# An antibody Fv against a class III-fold aminotransferase

The starting design is an antibody Fv modelled with its heavy chain against the target's loops and its light chain mainly along two helices. The target is an aminotransferase class III-fold pyridoxal phosphate-dependent enzyme from an Actinomycetes bacterium, possibly just one domain. All structures and binding outcomes here are computer predictions, not measurements.

Target: MANLKLMDANDTVGNAAHLGDVLGQRLAPLESHQGVVEVRRLGTMTGIEVSPVDGLERTGFEICQIMKNNGVLTRPLGDVVVLMPPLAMNDTDLNTVVDVCISAIDQVTG

Starting design: VH: QVQLQQSDAELVKPGASVKISCKASGYTLRRSIMHWAKQKPEQGLEWIGYINLDNGDTKYNEKFKGKATLTADKSSSTAYMQLNSLTSEDSAVYFCKRNPIDHWGQGTTLTVSS VL: DIQMTQSPASLSVSVGETVTITCRASENIGINLAWYQQKQGKSPQLLVYAVNNLLDGVPSRFSGSGSGTQYSLKINSLQSEDFGSYYCQHKRNNLATFGGGTRLEIK

A model of the two together, with the target as the first chain:
Amino acid sequence: MANLKLMDANDTVGNAAHLGDVLGQRLAPLESHQGVVEVRRLGTMTGIEVSPVDGLERTGFEICQIMKNNGVLTRPLGDVVVLMPPLAMNDTDLNTVVDVCISAIDQVTG
Amino acid sequence: QVQLQQSDAELVKPGASVKISCKASGYTLRRSIMHWAKQKPEQGLEWIGYINLDNGDTKYNEKFKGKATLTADKSSSTAYMQLNSLTSEDSAVYFCKRNPIDHWGQGTTLTVSS
Amino acid sequence: DIQMTQSPASLSVSVGETVTITCRASENIGINLAWYQQKQGKSPQLLVYAVNNLLDGVPSRFSGSGSGTQYSLKINSLQSEDFGSYYCQHKRNNLATFGGGTRLEIK
Repeated sequence: MANLKLMDANDTVGNAAHLGDVLGQRLAPLESHQGVVEVRRLGTMTGIEVSPVDGLERTGFEICQIMKNNGVLTRPLGDVVVLMPPLAMNDTDLNTVVDVCISAIDQVTG
Repeated sequence: QVQLQQSDAELVKPGASVKISCKASGYTLRRSIMHWAKQKPEQGLEWIGYINLDNGDTKYNEKFKGKATLTADKSSSTAYMQLNSLTSEDSAVYFCKRNPIDHWGQGTTLTVSS
Repeated sequence: DIQMTQSPASLSVSVGETVTITCRASENIGINLAWYQQKQGKSPQLLVYAVNNLLDGVPSRFSGSGSGTQYSLKINSLQSEDFGSYYCQHKRNNLATFGGGTRLEIK
């Protein structure tokens, strides 16, 4: 409770909008990636639907395992990789999340 | 399970061209990216490039632009690599390789000799 | 173009020893690094992808690590079937570069 009051609400809302803009820009190349069906985004909440890979039953799960092993926790929804960065995340951490996500998708679907 | 069968070894003279094939077979052939690599005797691996068997899109290691030409026949699920203006530096084993489920072809030995 | 410098070029070791092979990238490559094993006269086989993810069926004595420009493959308690050549590979956007290789020989 006290930690939330120490944060300026306008700075948190502004940061969330900024994170959404960075996500939109950084994830745009995935929309033309051969292993990606669709990128859906609402603010900072992002779903990346990947195409199944021959020989993998859970392509989204494999991508999320790679991300987890490289310090990014996320959850698959079938073949959808879901990103939900915290609203107060800084640019450095967001860039790390995105870089790991793009790389994991590329290493599995690539 | 996808299997990759490459064409037989070739013995050719300098200045000639050769075309090596790699046929993919199995239950499912989605995501038909085919990579090619070169390995000279007692030396390491070099990536040559890839071709998409579905649409023919290619990408090459800059070192091999002009040397290698990748083509594909979607109906037979076969990728081809043509090597031009052969010299002794082209003598090597050439491998084809699929996506992250790492099936490599058995290799095709090319010997360029006068 | 990214260059991959692998060391050592060769190594003589006994069964049961622990081996570490290193690979240095000319720039930050993130998680875009894999390790291959190649037995004499055979095609290469993937061991580790995305730095630290073992392919199913690869023994747990193999492990990968690293970040930025510095990466390692470690083999704990080497077995006789582990002798052969090892290669790191950077691969991103279907562009790939191999390291120079490490020949692992029995002492």

The prefixes H: and L: mark the binder's heavy and light chains, and unprefixed residues belong to the target. Numbering runs sequentially along each chain, not by an antibody scheme.

Among the loops, H:Arg98 forms a salt bridge with Asp54, H:Arg31 hydrogen-bonds to the Ser51 backbone, and H:Ile33 rests on Gln34. Along the helices, L:Ile31 covers Asn70, Ser103 and Ala104, while L:Tyr49 and L:Ala50 lean on Ile66.

## The helical face and its neighbouring loops

H:Asp102Tyr/L:Arg92Tyr gives a large predicted gain. H:Asp102 has no stable partner, whereas H:Tyr102 lies against Val53. L:Arg92 only grazes Asp106, whereas L:Tyr92 packs against both it and Ile102. Aromatic rings plausibly suit these hydrophobic patches better than charges do, though neither replacement is tested alone. This becomes the parent sequence, on which further designs are built.

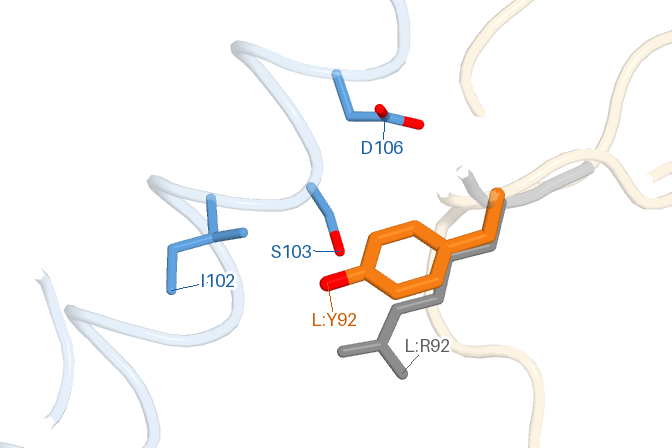
L:Arg92Tyr, with the old side chain gray, the new one orange, and target residues Ile102, Ser103 and Asp106 blue. Dashes in these pictures mark polar contacts in a single prediction; the text follows the consensus of the predictions, so the two can differ.

With H:Tyr102Arg/L:Ala50Tyr/L:Asn94His, computed binding goes down sharply. No reliable pose emerges, so only the old contacts offer clues. The ring on Val53 is removed, as is the asparagine bonded to Gln34, and tyrosine may be too bulky where L:Ala50 fits against Ile66 and Gln107.

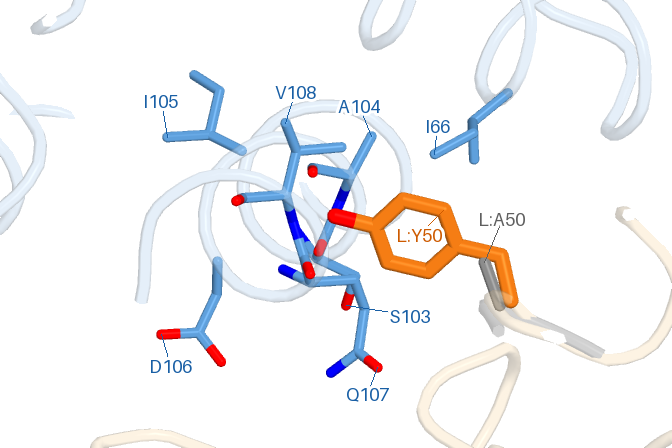
L:Ala50Tyr laid onto the parent's pose, near Ile66 and Gln107.

L:Ile31His/L:Lys91Tyr brings a large predicted loss, and its placement is also uncertain. Polar histidine may fit poorly where L:Ile31 meets Asn70, Ser103 and Ala104. L:Lys91 bonds to Gln107 through its backbone, which tyrosine could also do, so that contact explains little.

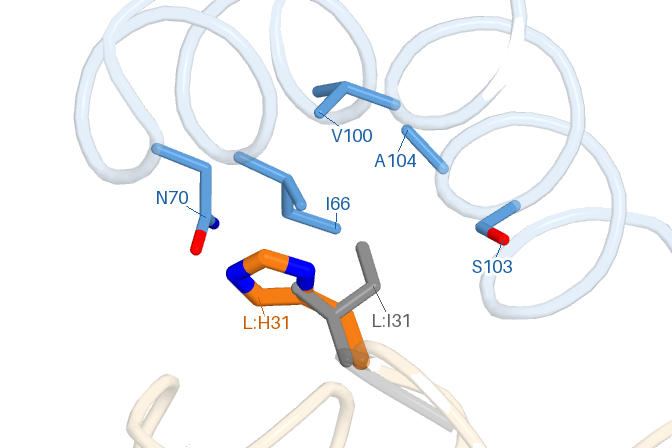
L:Ile31His laid onto the parent's pose, near Asn70, Ser103 and Ala104.

For H:Arg30Lys/L:Asn53Thr/L:Lys91Asn, computed binding falls steeply, leaving no dependable pose. In the parent, H:Arg30 merely brushes Gln34 and Val37, L:Asn53 skims Ile66 and Asn69, and L:Lys91 uses its backbone. These contacts do not account for the loss.

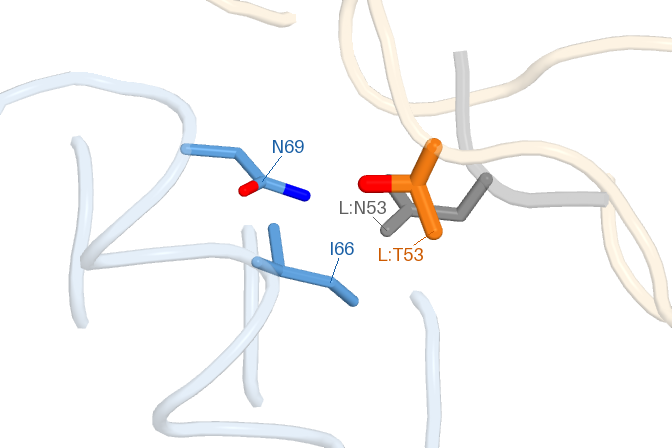
L:Asn53Thr beside Ile66 and Asn69.

H:Arg30His/L:Ile31Val produces a large predicted loss. The complex cannot be placed with confidence. Valine, one carbon smaller than isoleucine, may underfill the patch around Ser103 and Ala104, but its effect cannot be separated from that of replacing the lightly engaged H:Arg30.

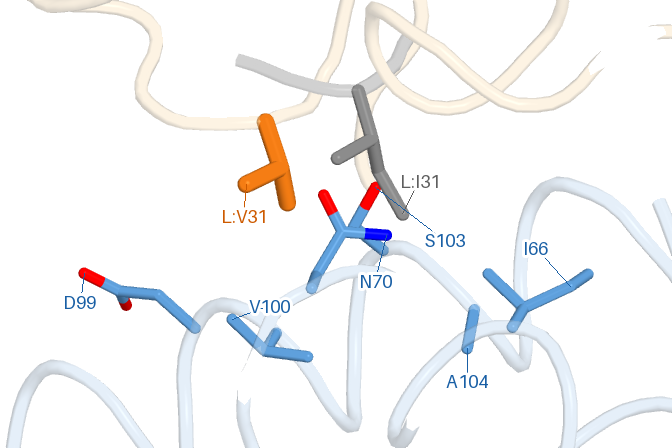
L:Ile31Val near Asn70, Ser103 and Ala104.

## Around Gln34, Ser51 and Asp106

With H:Leu29Ser/H:Arg30Lys/L:Asn93Met, computed binding goes up. L:Met93 keeps the asparagine's backbone hydrogen bond to Asp106 and adds packing against His33 and Asp106, a plausible benefit of a long, flexible, nonpolar side chain. H:Ser29 brushes Ser51, Pro52 and Asp54, where leucine has no lasting contact, and H:Lys30 grazes Ser51. Nearby, H:Thr28 gains hydrogen bonds to Asp54, although L:Asn94 loses its bond to Gln34. All three replacements enter the parent sequence.

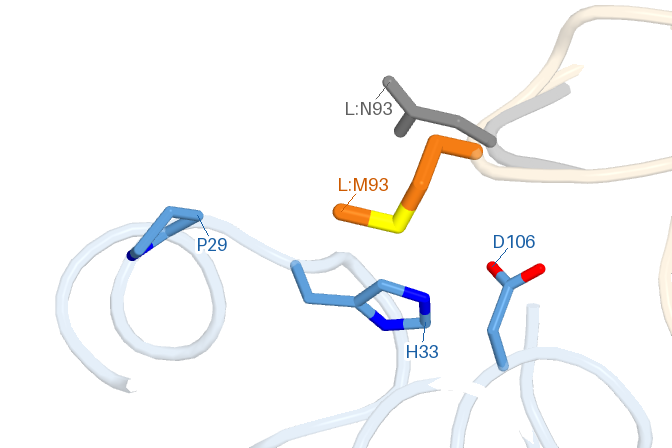
L:Asn93Met with Pro29, His33 and Asp106.

H:Arg31Gln/H:Ile33Phe/L:Lys91Ala results in a predicted loss. In the current parent, H:Arg31 hydrogen-bonds to the backbones of Ser51, Pro52 and Thr109; glutamine retains only packing on Thr109. H:Phe33 still touches Gln34 but lacks isoleucine's backbone bond to it, and L:Ala91 gives up the salt bridge that lysine now makes with Asp106. The thinner polar network is a likely cause.

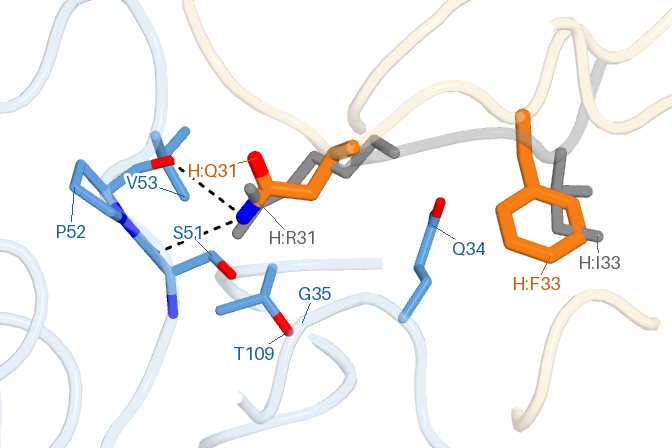
H:Arg31Gln/H:Ile33Phe near Gln34, Ser51, Pro52 and Thr109.

For H:Lys30Arg/H:Arg31Lys/L:Met93Asn/L:Asn94Gly, computed binding goes down. H:Lys31 only skims Gln34 and Ser51, without arginine's hydrogen bonds, and L:Asn93 lacks methionine's packing on His33 and Asp106. H:Arg30 and L:Gly94 lose the faint contacts of their predecessors. The design appears to surrender more than it recovers elsewhere.

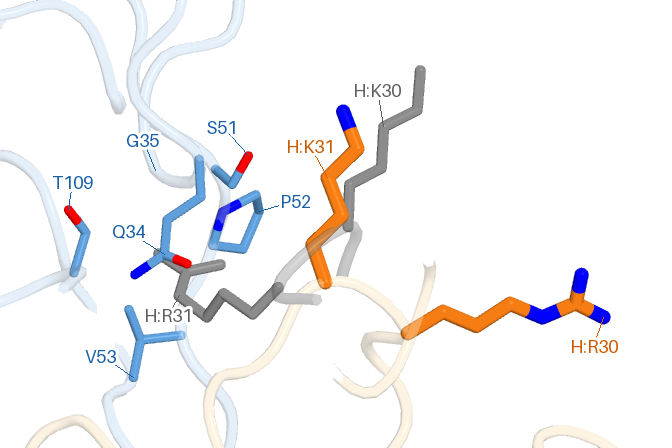
H:Lys30Arg/H:Arg31Lys near Gln34, Ser51 and Thr109.

H:Arg31Lys/H:Asn99Ala/H:Ile101Ser/L:Lys91Asn yields a predicted gain. This time H:Lys31 finds new partners, hydrogen-bonding to the backbones of His33 and Val36, while neighbouring H:Lys30 gains a salt bridge with Glu49. H:Ala99 packs on Gln34 in place of Gly110, and H:Ser101 exchanges packing on Leu56 for glancing contacts. L:Asn91 loses the salt bridge but still hydrogen-bonds to Gln107 and the Asp106 backbone.

The smaller CDR-H3 residues may let the heavy chain settle differently. H:Arg31Lys and L:Lys91Asn both occur in earlier losing designs, so a group's outcome is no verdict on each member. The parent sequence takes all four replacements.

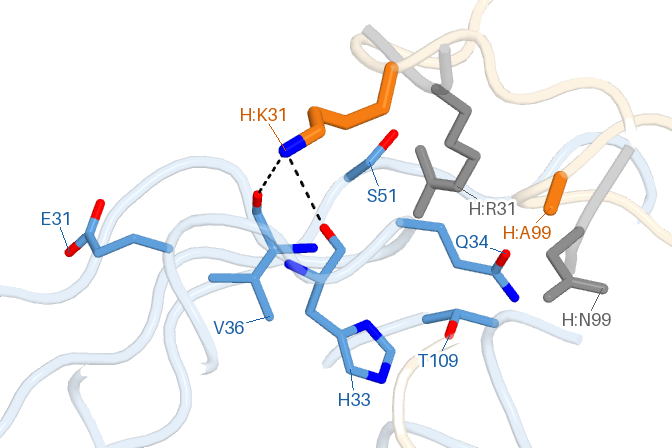
H:Arg31Lys/H:Asn99Ala near His33, Gln34 and Val36, with the old binder laid onto the new pose.

## The Asp54 loop and the Gln107 helix

H:Tyr27Asp/H:Ser29Asn/L:Tyr49Asp/L:Asn91Tyr leads to a predicted loss, and the pose shifts. L:Tyr49 bonds to Glu62 and covers Ile66, Gln107 and Val108, whereas aspartate scarcely reaches Gln107. H:Asp27 and H:Asn29 both let go of Asp54. L:Tyr91 packs against Asp106 and Gln107, but its hydrogen bonding moves to Ser103. The new negative charges probably sit poorly near acidic Asp54 and Glu62.

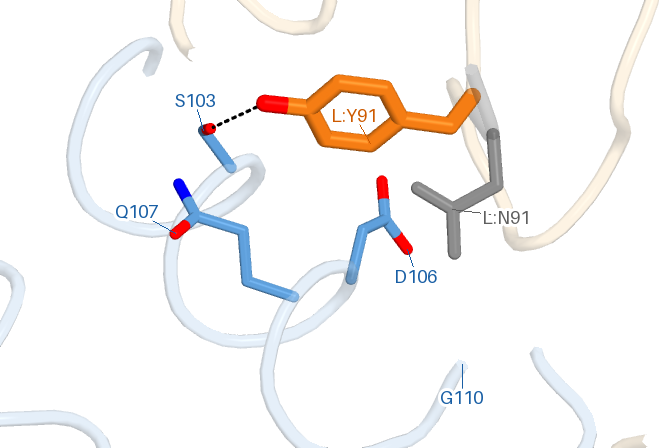
L:Asn91Tyr with Ser103, Asp106 and Gln107.

With H:Ser101Thr/H:Tyr102His/L:Ile31Pro, computed binding drops a long way. H:Thr101 picks up packing on Asp54, but H:His102 loses tyrosine's firm contact with Val53 and its hydrogen bond to the Val108 backbone. L:Pro31 keeps Ser103 but not Asn70, and its rigid ring may distort the loop.

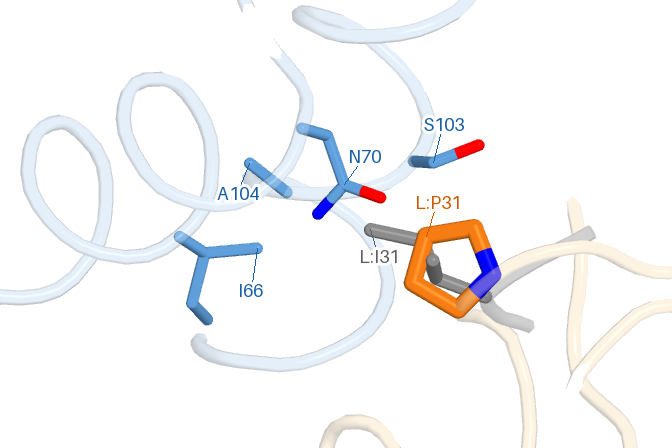
L:Ile31Pro beside Ile66, Asn70, Ser103 and Ala104.

H:Thr28Tyr/H:Ser101Arg/L:Ile31Asn gives a large predicted loss. H:Thr28 hydrogen-bonds to Asp54 through both backbone and side chain, while tyrosine finds no stable contact. L:Asn31 leaves Asn70 and Ser103 for Gln107, and the H:Lys30 salt bridge disappears. H:Arg101 does reach the Gln107 backbone, apparently without making up the difference.

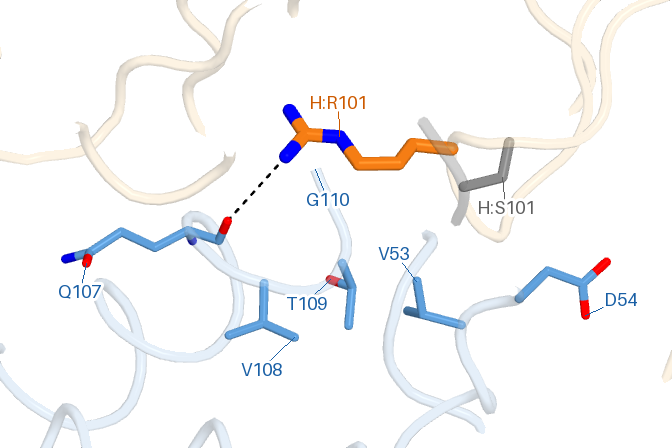
H:Ser101Arg near Asp54, Gln107, Thr109 and Gly110.

For H:Lys30Arg/H:Ile33Tyr/H:Tyr102Leu/L:Asn91His, computed binding goes down. H:Arg30 preserves all of lysine's contacts, and H:Tyr33 adds a bond to the Ser32 backbone. The cost more likely lies with H:Leu102, which abandons Val53 and Val108 for Asp54, Gly55 and Leu56, or with L:His91, which lacks the bond to the Asp106 backbone.

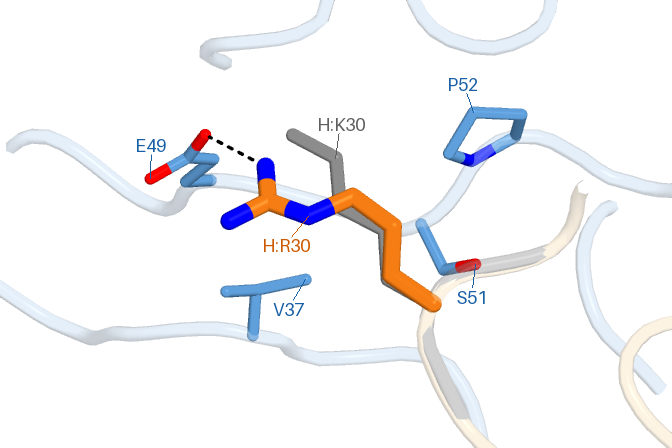
H:Lys30Arg with Val37, Glu49, Ser51 and Pro52.

H:Tyr27Thr/L:Ile31Met leaves computed binding essentially unchanged. H:Thr27 trades packing on Asp54 for a hydrogen bond to it. L:Met31 keeps Asn70 and Ser103 and spreads onto Ile66, Val100 and Ala104. A longer nonpolar side chain seems tolerated here, but more contacts need not mean a predicted gain. The parent sequence stays as it is.

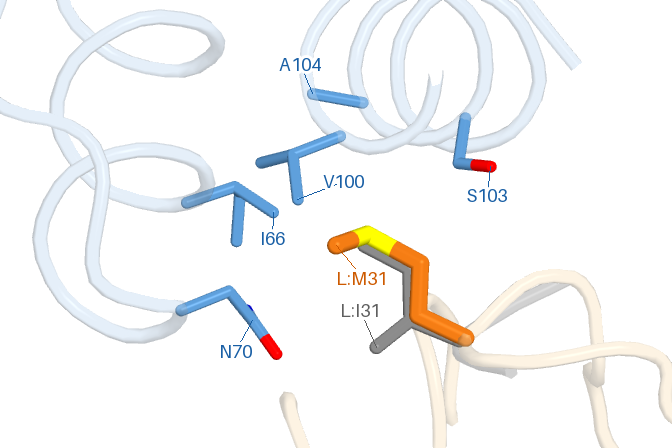
L:Ile31Met with Ile66, Asn70, Val100, Ser103 and Ala104.

H:Tyr27Phe/H:Ser29Tyr/H:Lys31Leu/L:Ile31Gln brings a large predicted loss. H:Phe27 disengages from Asp54, H:Tyr29 moves to Ser51 and Pro52, and even the unchanged H:Thr28 loses its Asp54 bonds. H:Leu31 has no amino group to offer the His33 and Val36 backbones, and L:Gln31 slips from Asn70 and Ser103 to Gln107. The unravelling of CDR-H1 hydrogen bonds probably contributes.

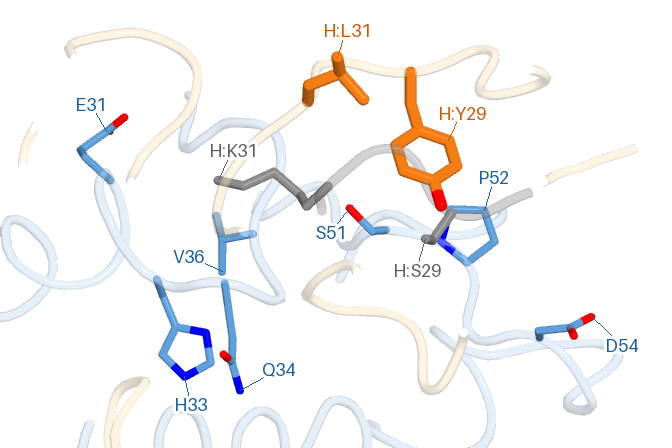
H:Ser29Tyr/H:Lys31Leu near His33, Val36, Ser51, Pro52 and Asp54.

## The whole interface

The best design carries H:Leu29Ser/H:Arg30Lys/H:Arg31Lys/H:Asn99Ala/H:Ile101Ser/H:Asp102Tyr and L:Lys91Asn/L:Arg92Tyr/L:Asn93Met. It shows a large predicted gain over the start, with a confidently modelled interface.

Final design: VH: QVQLQQSDAELVKPGASVKISCKASGYTSKKSIMHWAKQKPEQGLEWIGYINLDNGDTKYNEKFKGKATLTADKSSSTAYMQLNSLTSEDSAVYFCKRAPSYHWGQGTTLTVSS VL: DIQMTQSPASLSVSVGETVTITCRASENIGINLAWYQQKQGKSPQLLVYAVNNLLDGVPSRFSGSGSGTQYSLKINSLQSEDFGSYYCQHNYMNLATFGGGTRLEIK

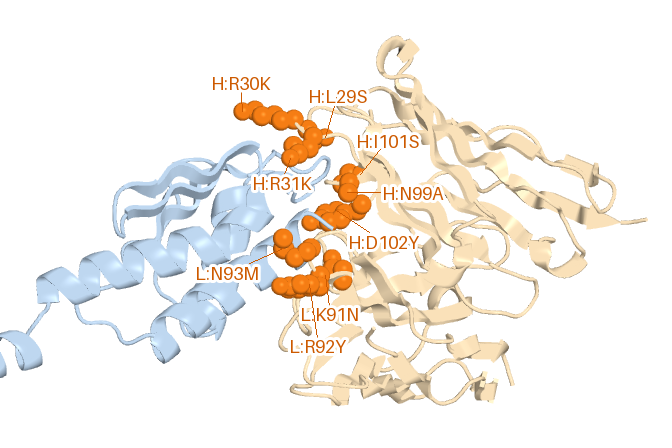
The final complex, with the target pale blue, the binder pale orange, and side chains that differ from the start as orange spheres.

Against the target's loops, the predictions favor hydrogen-bond donors and positive charge. Small hydroxyl residues at H:28 and H:29 join H:Arg98 around Asp54, a basic residue at H:30 meets Glu49, and a long basic side chain at H:31 reaches the target's backbone. Small residues at H:99 and H:101 accompany this arrangement.

Elsewhere they favor tyrosines over hydrophobic patches: H:102 on Val53, L:92 on Ile102 and L:49 on Ile66. They also favor methionine at L:93 beside His33, isoleucine or methionine at L:31, and a residue at L:91 that hydrogen-bonds to Asp106 and Gln107.

The predictions argue against acidic residues near Asp54 or Glu62, bulky rings at H:28, H:29, L:50 or L:91, and smaller or polar residues at L:31. Because every design changes several positions together, each preference remains an inference.